The target was a helix-turn-helix domain from Veillonella: MELIQQEYARPKFFMIKYNVSRTTLWRLLQNMKTRPKFKNSFRRTSPGVELINIADFDRFMVIRTAELERV

The starting binder was a nanobody (VHH): QVQLQESGGGLVQPGGSLRLSCAASGSISNFLAMGWYRQAPGKQREQVATIYHLGSIDYADSVKGRFTISRDNAKNTVYLQMNSLKPEDTAVYYCNAITRLSNGRLESSWGQGTQVTVSS

Modelled complex:
């Protein structure tokens, strides 16, 4: 069995990395959560504290960018 | 600005193989992802294979087990090995690169496309 350690970050990390508002990030995360590919990308460590897999959020942003480009 | 140059398309019989290449040049900042999309006439462009800067790879379900994406970081080149080709793989294949700019915005760059035709 191969063990893989993955990095997670709090929402503020992504707000800074992608220069998006808290409201915009919340909308992005709700969209991300609707996708079966990302069902395991979230970790809740306590009430009100949710961490997001960094690599998975980057993948989500790439996928979403491609979807927004219809040409 | 990033410029992408595809090569390797062509005409092939069902069951055949092709290897596509995409070389990146210009302002080559840290890519977030590089990959391949395809578009058949009258259809929307669809993702085929993407390799991310942290090493993850996505494939479309229709190509899993038949196509392999790889990256040569020294040459800033990605490859798509396409095996067991089917008529439904016929499309224009586009190389794509996604760069995260210093202001956090994503920039998408596209190649000119290369035709892949699978026909008896």
């Amino acid at each position: 069995m191969e063990l893989i350690q993955q990095e997670y970050a709090r929402p503020k990390f992504f707000m800074i990395k992608y220069n998006v508002s808290r409201t915009t990030l919340w909308r992005l995360l709700q969209n991300m959560k609707t996708r079966p590919k990302f069902k395991n990308s979230f970790r809740r460590t306590s009430p009100g504290v949710e961490l997001i897999n960094i690599a998975d959020f980057d993948r989500f942003m790439v996928i979403r960018t491609a979807e927004l480009e219809r040409v | 600005q990033v410029q992408l140059q595809e090569s390797g398309g062509g005409l092939v019989q069902p069951g055949g193989s092709l290897r596509l290449s995409c070389a990146a040049s210009g302002s080559i900042s840290n890519f977030l992802a590089m990959g391949w999309y395809r578009q058949a006439p009258g259809k929307q462009r669809e993702q085929v294979a993407t390799i991310y800067h942290l090493g993850s790879i996505d494939y479309a379900d229709s190509v899993k087990g038949r196509f392999t994406i790889s990256r040569d970081n020294a040459k800033n080149t990605v490859y798509l090995q396409m095996n067991s080709l089917k008529p439904e793989d016929t499309a224009v294949y586009y190389c794509n690169a996604i760069t995260r700019l210093s202001n956090g915005r994503l920039e998408s760059s596209w190649g000119q496309g290369t035709q892949v035709t699978v026909s008896s």

The site comprised the target's helical face from Asp58 to Glu67, the tail beyond it, the patch from Lys17 to Val20, and Lys37. Numbering is sequential along each chain, not by an antibody scheme. All structures, and each mutation's effect on binding, were computed rather than measured. Each candidate was built on the best design so far, the baseline.

## Candidate 1

L32K+Y52M+S108A was predicted to be beneficial and became the baseline. In CDR2, Met52 kept tyrosine's packing against target Arg59 and Val62 and also reached target Asp58. Lys32 in CDR1 gave up contact with target Val62, while Ala108 in CDR3 traded a hydrogen bond to target Glu69 for packing. Flexible methionine may fit this helix better, but the pose also shifted, and no mutation could be credited alone.

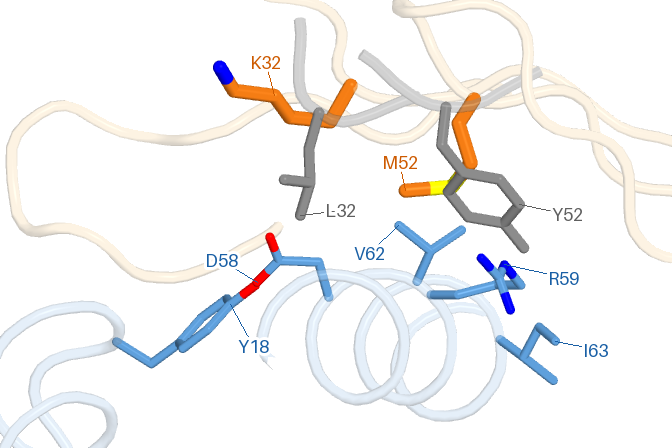
Y52M+L32K near target Asp58, Arg59 and Val62, with old side chains gray, new ones orange and target residues blue. Each close-up shows one of several predicted models, with close polar atoms joined by dashes; some don't hold up in repeat predictions, and the text doesn't count them.

## Candidate 2

T50I+R100Y+L106F was computed to be strongly unfavorable. Ile50 gained packing against target Ile63, and Phe106 kept leucine's partners. However, Tyr100 in CDR3 lost arginine's hydrogen bond to the target Lys17 backbone, and binder Tyr59 lost its bond to target Lys37. Extra hydrophobic bulk apparently could not compensate.

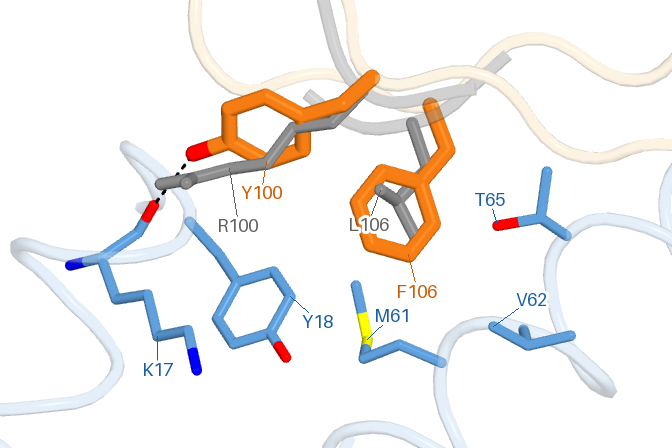
L106F+R100Y beside target Lys17, Tyr18 and Met61.

## Candidate 3

Y59I+I98R+A108G underperformed badly in silico. Arg98 formed a salt bridge with target Glu69, and the Gly108 backbone bonded to the same residue, but Ile59 in CDR2 lost the backbone hydrogen bond to target Lys37. Placing a charge against nonpolar target Val62 and Ala66 may have cost more than the bridge returned.

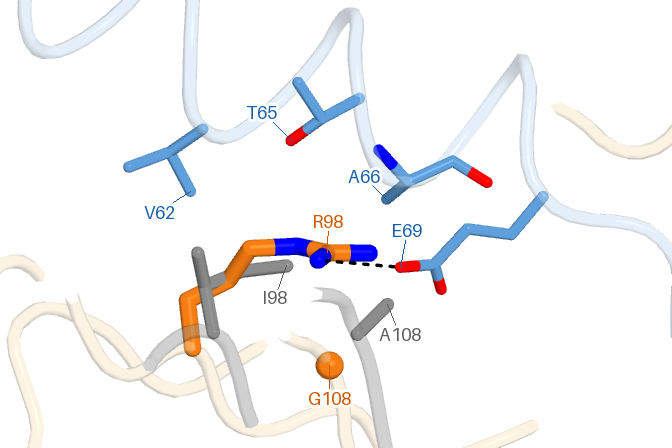
I98R+A108G with target Val62, Thr65, Ala66 and Glu69.

## Candidate 4

With T50A+S56G+Y59M, the nanobody was predicted to bind more weakly. Binder Thr50 and Ser56 had only grazed the target. The clearer losses were position 59's backbone bond to target Lys37, and the packing of binder Gln47 and Asp58 against target Ile63 and Lys37, respectively. Together, the mutations may have loosened CDR2.

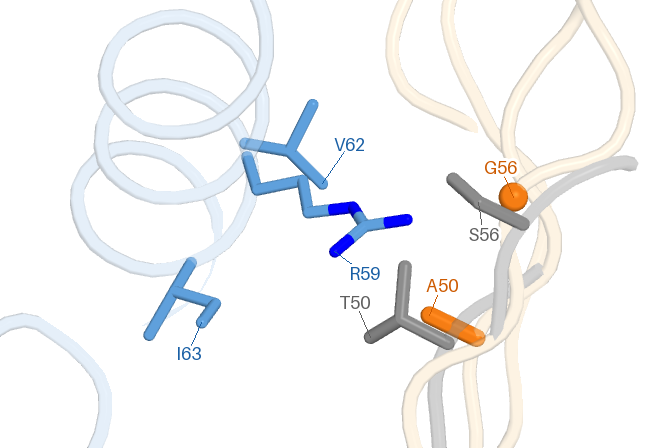
S56G+T50A near target Arg59, Val62 and Ile63.

## Candidate 5

I98V+N103H, both in CDR3, was predicted to be deleterious. The shorter Val98 still touched target Val62 but no longer Thr65, and His103 lost asparagine's backbone hydrogen bond to target Asn19. Either loss could have mattered.

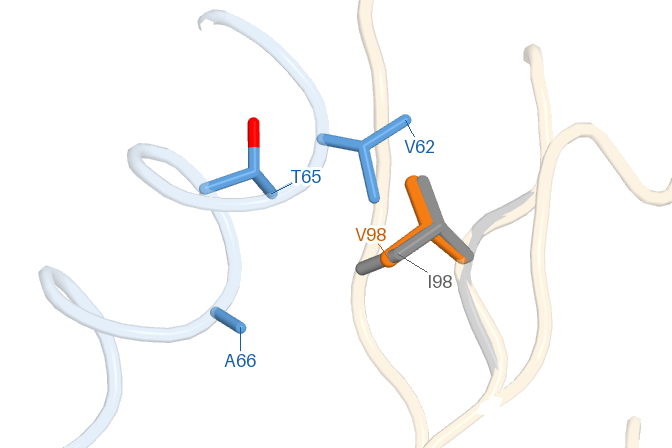
I98V facing target Val62, Thr65 and Ala66.

## Candidate 6

D58T+G104L+A108G was computed to be highly unfavorable. No reliable pose emerged, so new contacts could not be read. Binder Asp58 had formed a salt bridge with target Lys37, which neutral threonine cannot supply, and leucine may have strained CDR3 where Gly104 had been.

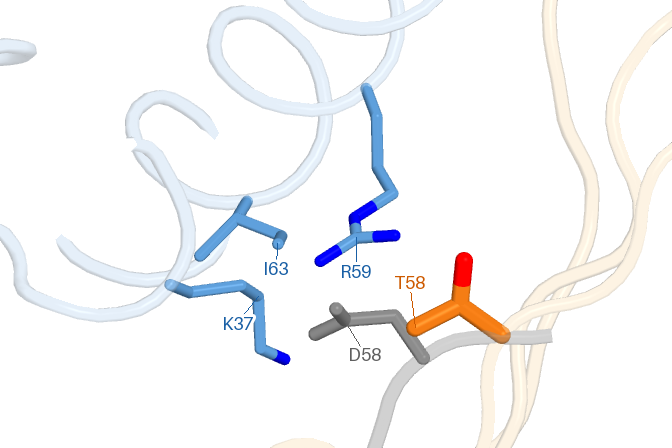
D58T with target Lys37, Arg59 and Ile63.

## Candidate 7

A33G+L54D+I98V outperformed the baseline in silico and replaced it. Local contacts did not explain this: Gly33 only brushed target Val62, Asp54 had no steady partner, and Val98 again lost target Thr65. Elsewhere, binder Asp58 gained a salt bridge to target Arg59 and packing against Ile63, while binder Arg100 settled against target Lys17. Smaller side chains perhaps let the nanobody seat differently. Valine's presence here also cast suspicion on N103H in candidate 5.

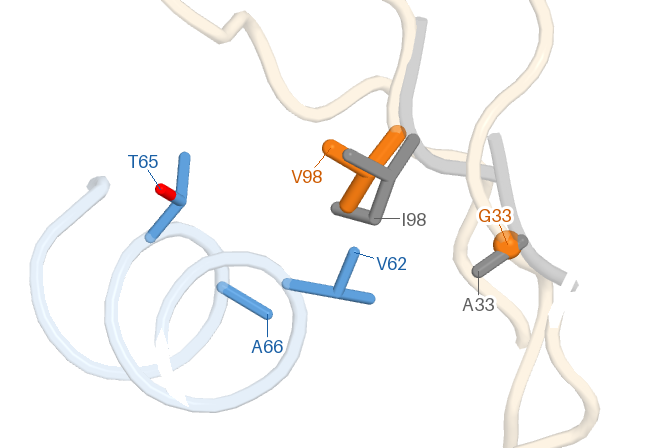
I98V+A33G near target Val62, Thr65 and Ala66.

## Candidate 8

Weaker binding was predicted for R100K+R105I. Lys100 preserved the hydrogen bond to the target Lys17 backbone, though not the packing. Ile105 lost both arginine's packing on target Asn19 and its bond to that backbone, suggesting that this patch prefers a hydrogen bond donor.

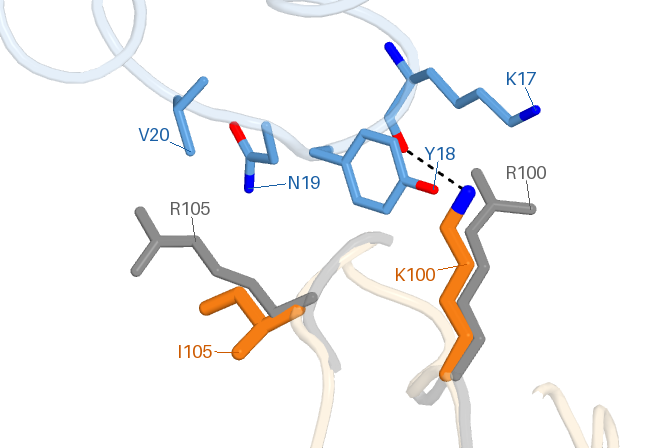
R100K+R105I beside target Lys17, Tyr18 and Asn19.

## Candidate 9

Y59P+V98F was predicted to be strongly deleterious. Phe98 extended its packing beyond target Val62 to Thr65 and Ala66, yet binder Arg105 lost its bond to target Asn19, perhaps because the ring displaced CDR3. Pro59, which lacks a backbone NH and restricts the chain's shape, lost the bond to target Lys37.

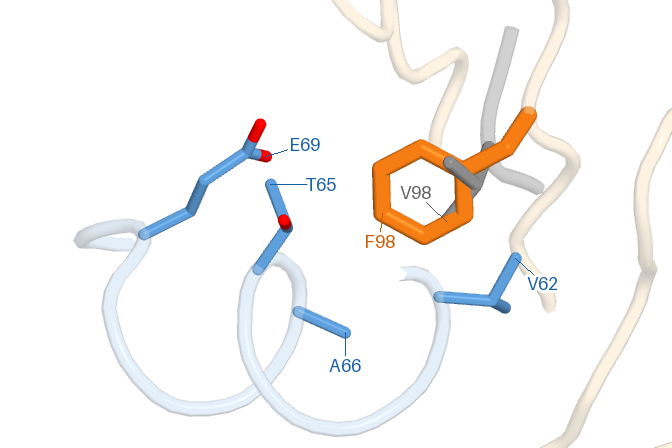
V98F with target Val62, Thr65, Ala66 and Glu69.

## Candidate 10

D58G+G104S+E107G underperformed by a wide margin in silico. Binder positions 104 and 107 remained peripheral, whereas Gly58 surrendered salt bridges to target Lys37 and Arg59 and packing against Ile63. Removing the carboxylate that paired with two positive charges was the likeliest cause.

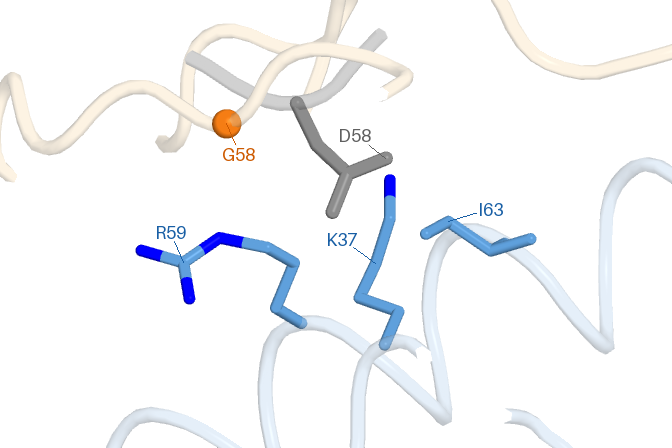
D58G facing target Lys37, Arg59 and Ile63.

## Candidate 11

R100Q+E107R was computed to be favorable, and both mutations were carried forward. Gln100 kept the hydrogen bond to the target Lys17 backbone without putting a positive charge beside that lysine. Arg107, like the glutamate before it, only skimmed target Thr65 and Glu69. Relief of like-charge repulsion at either position was a plausible explanation.

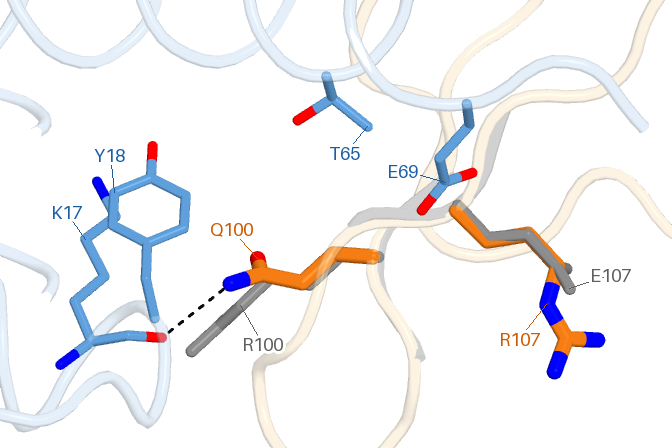
R100Q+E107R near target Lys17, Tyr18, Thr65 and Glu69.

## Candidate 12

The G33V+N103D+L106F candidate was predicted to bind far more weakly and could not be placed with confidence. Binder Gly33 had lain near target Val62, and binder Leu106 against target Tyr18, Met61 and Thr65, so larger residues may have crowded the helix. Asp103 also put a charge at a position that had bonded to target Asn19.

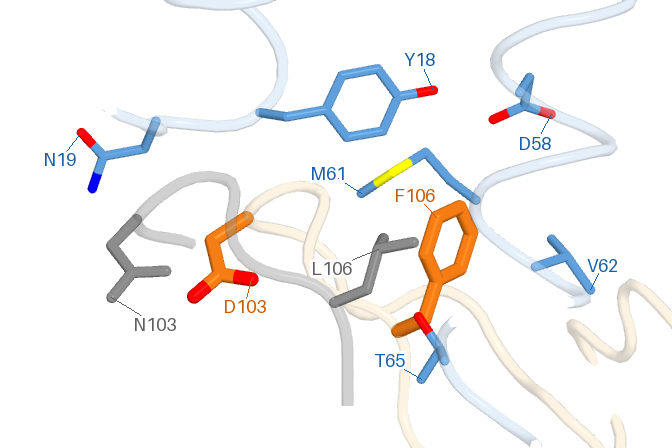
L106F+N103D with target Tyr18, Asn19, Met61 and Thr65.

## Candidate 13

L106Y+R107A was computed to be unfavorable. Tyr106 retained leucine's partners, added target Val62 and hydrogen-bonded to target Asp58, while Ala107 stayed marginal. These richer contacts did not explain the decline; accommodating the ring or losing arginine's charge may have been costly.

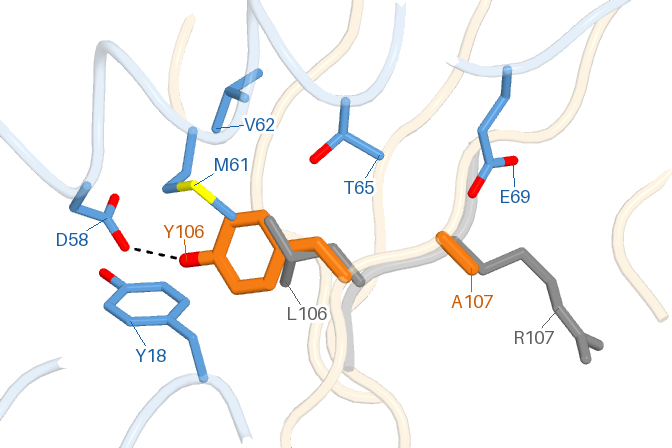
L106Y+R107A beside target Tyr18, Asp58, Met61 and Glu69.

## Candidate 14

N103Y+G104T+R105I was predicted to be severely deleterious. Thr104 gained packing against target Tyr18 and Asn19, but binder positions 103 and 105 lost their hydrogen bonds to Asn19, and binder Gln100 lost its bond to target Lys17. The CDR3 tip appeared to depend more on polar pairing than on added surface.

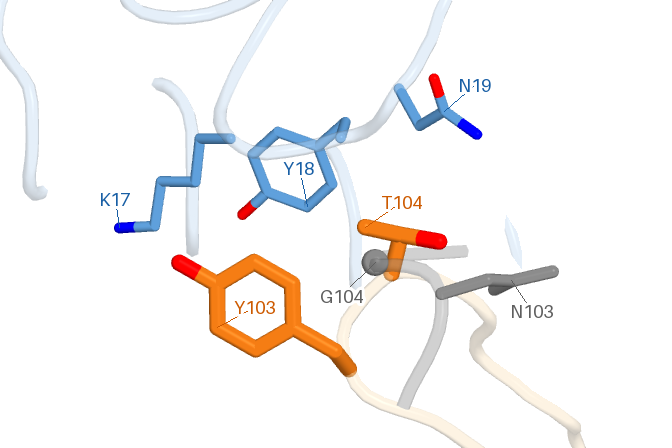
G104T+N103Y near target Lys17, Tyr18 and Asn19.

## Candidate 15

In silico, R105D+L106Q+R107K underperformed the baseline. Asp105 bonded to target Asn19, though no longer to its backbone, Gln106 added hydrogen bonds to target Met61 and Thr65, and Lys107 remained at the edge. A polar side chain must shed water to pack against target Tyr18 and Met61, a cost the new bonds may not have repaid.

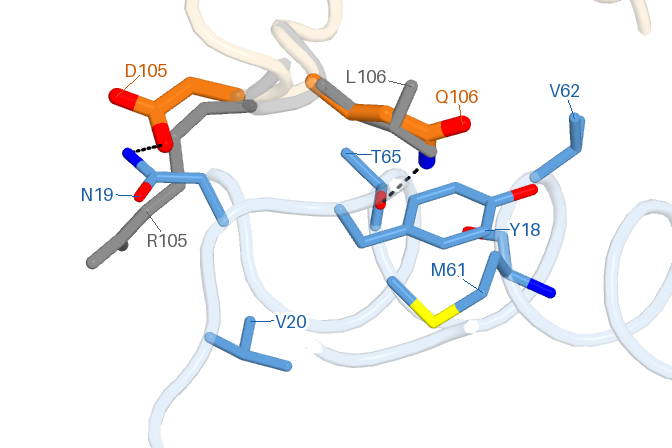
L106Q+R105D with target Tyr18, Asn19, Met61 and Thr65.

## Candidate 16

Much weaker binding was predicted for M52R+L106S, and its pose was unreliable. Binder Met52 had rested on target Arg59 and Val62, where arginine would risk charge repulsion. Serine was probably too small and polar to replace binder Leu106.

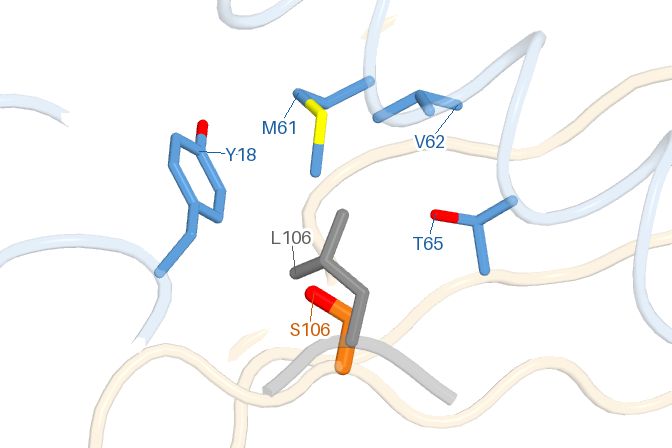
L106S laid onto the baseline's pose, with target Tyr18, Met61, Val62 and Thr65.

## What the target wants

Candidate 11 was the best overall, carrying L32K+A33G+Y52M+L54D+I98V+R100Q+E107R+S108A. Its interface was modelled confidently, and it far outperformed the starting nanobody in silico.

Final sequence: QVQLQESGGGLVQPGGSLRLSCAASGSISNFKGMGWYRQAPGKQREQVATIMHDGSIDYADSVKGRFTISRDNAKNTVYLQMNSLKPEDTAVYYCNAVTQLSNGRLRASWGQGTQVTVSS

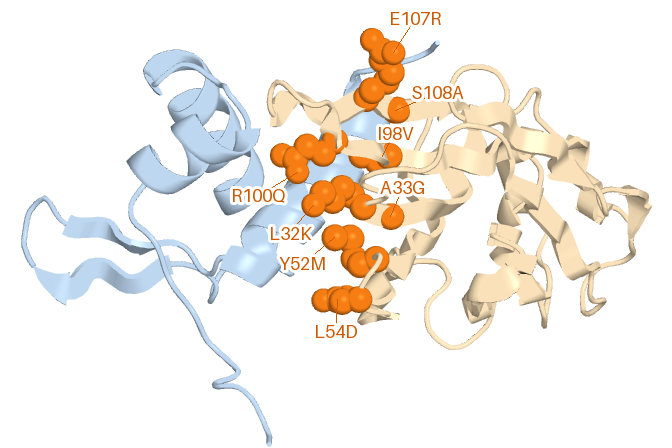
The final complex, with the target pale blue, the binder pale orange and side chains that differ from the start as orange spheres.

Because mutations came in groups, preferences at single positions remain inferences. Along the target helix, the predictions favored modest nonpolar binder side chains: Met52 and Val98 on target Val62, Leu106 on target Tyr18, Met61 and Thr65, and Ala108 on target Thr65 and Glu69. The binder's framework residues Tyr37, Gln47 and Trp110 extended that packing.

Around this core, they favored an acidic binder Asp58 near target Lys37 and Arg59, with Tyr59 retained for its backbone bond to target Lys37. In CDR3, they favored a neutral donor, Gln100, at target Lys17, and Asn103 and Arg105 bonding to target Asn19 with a glycine between them.

The predictions argued against removing the acid at binder position 58, replacing Tyr59, adding bulk at 98, or putting aromatic or polar residues at 106, even when the model showed extra contacts.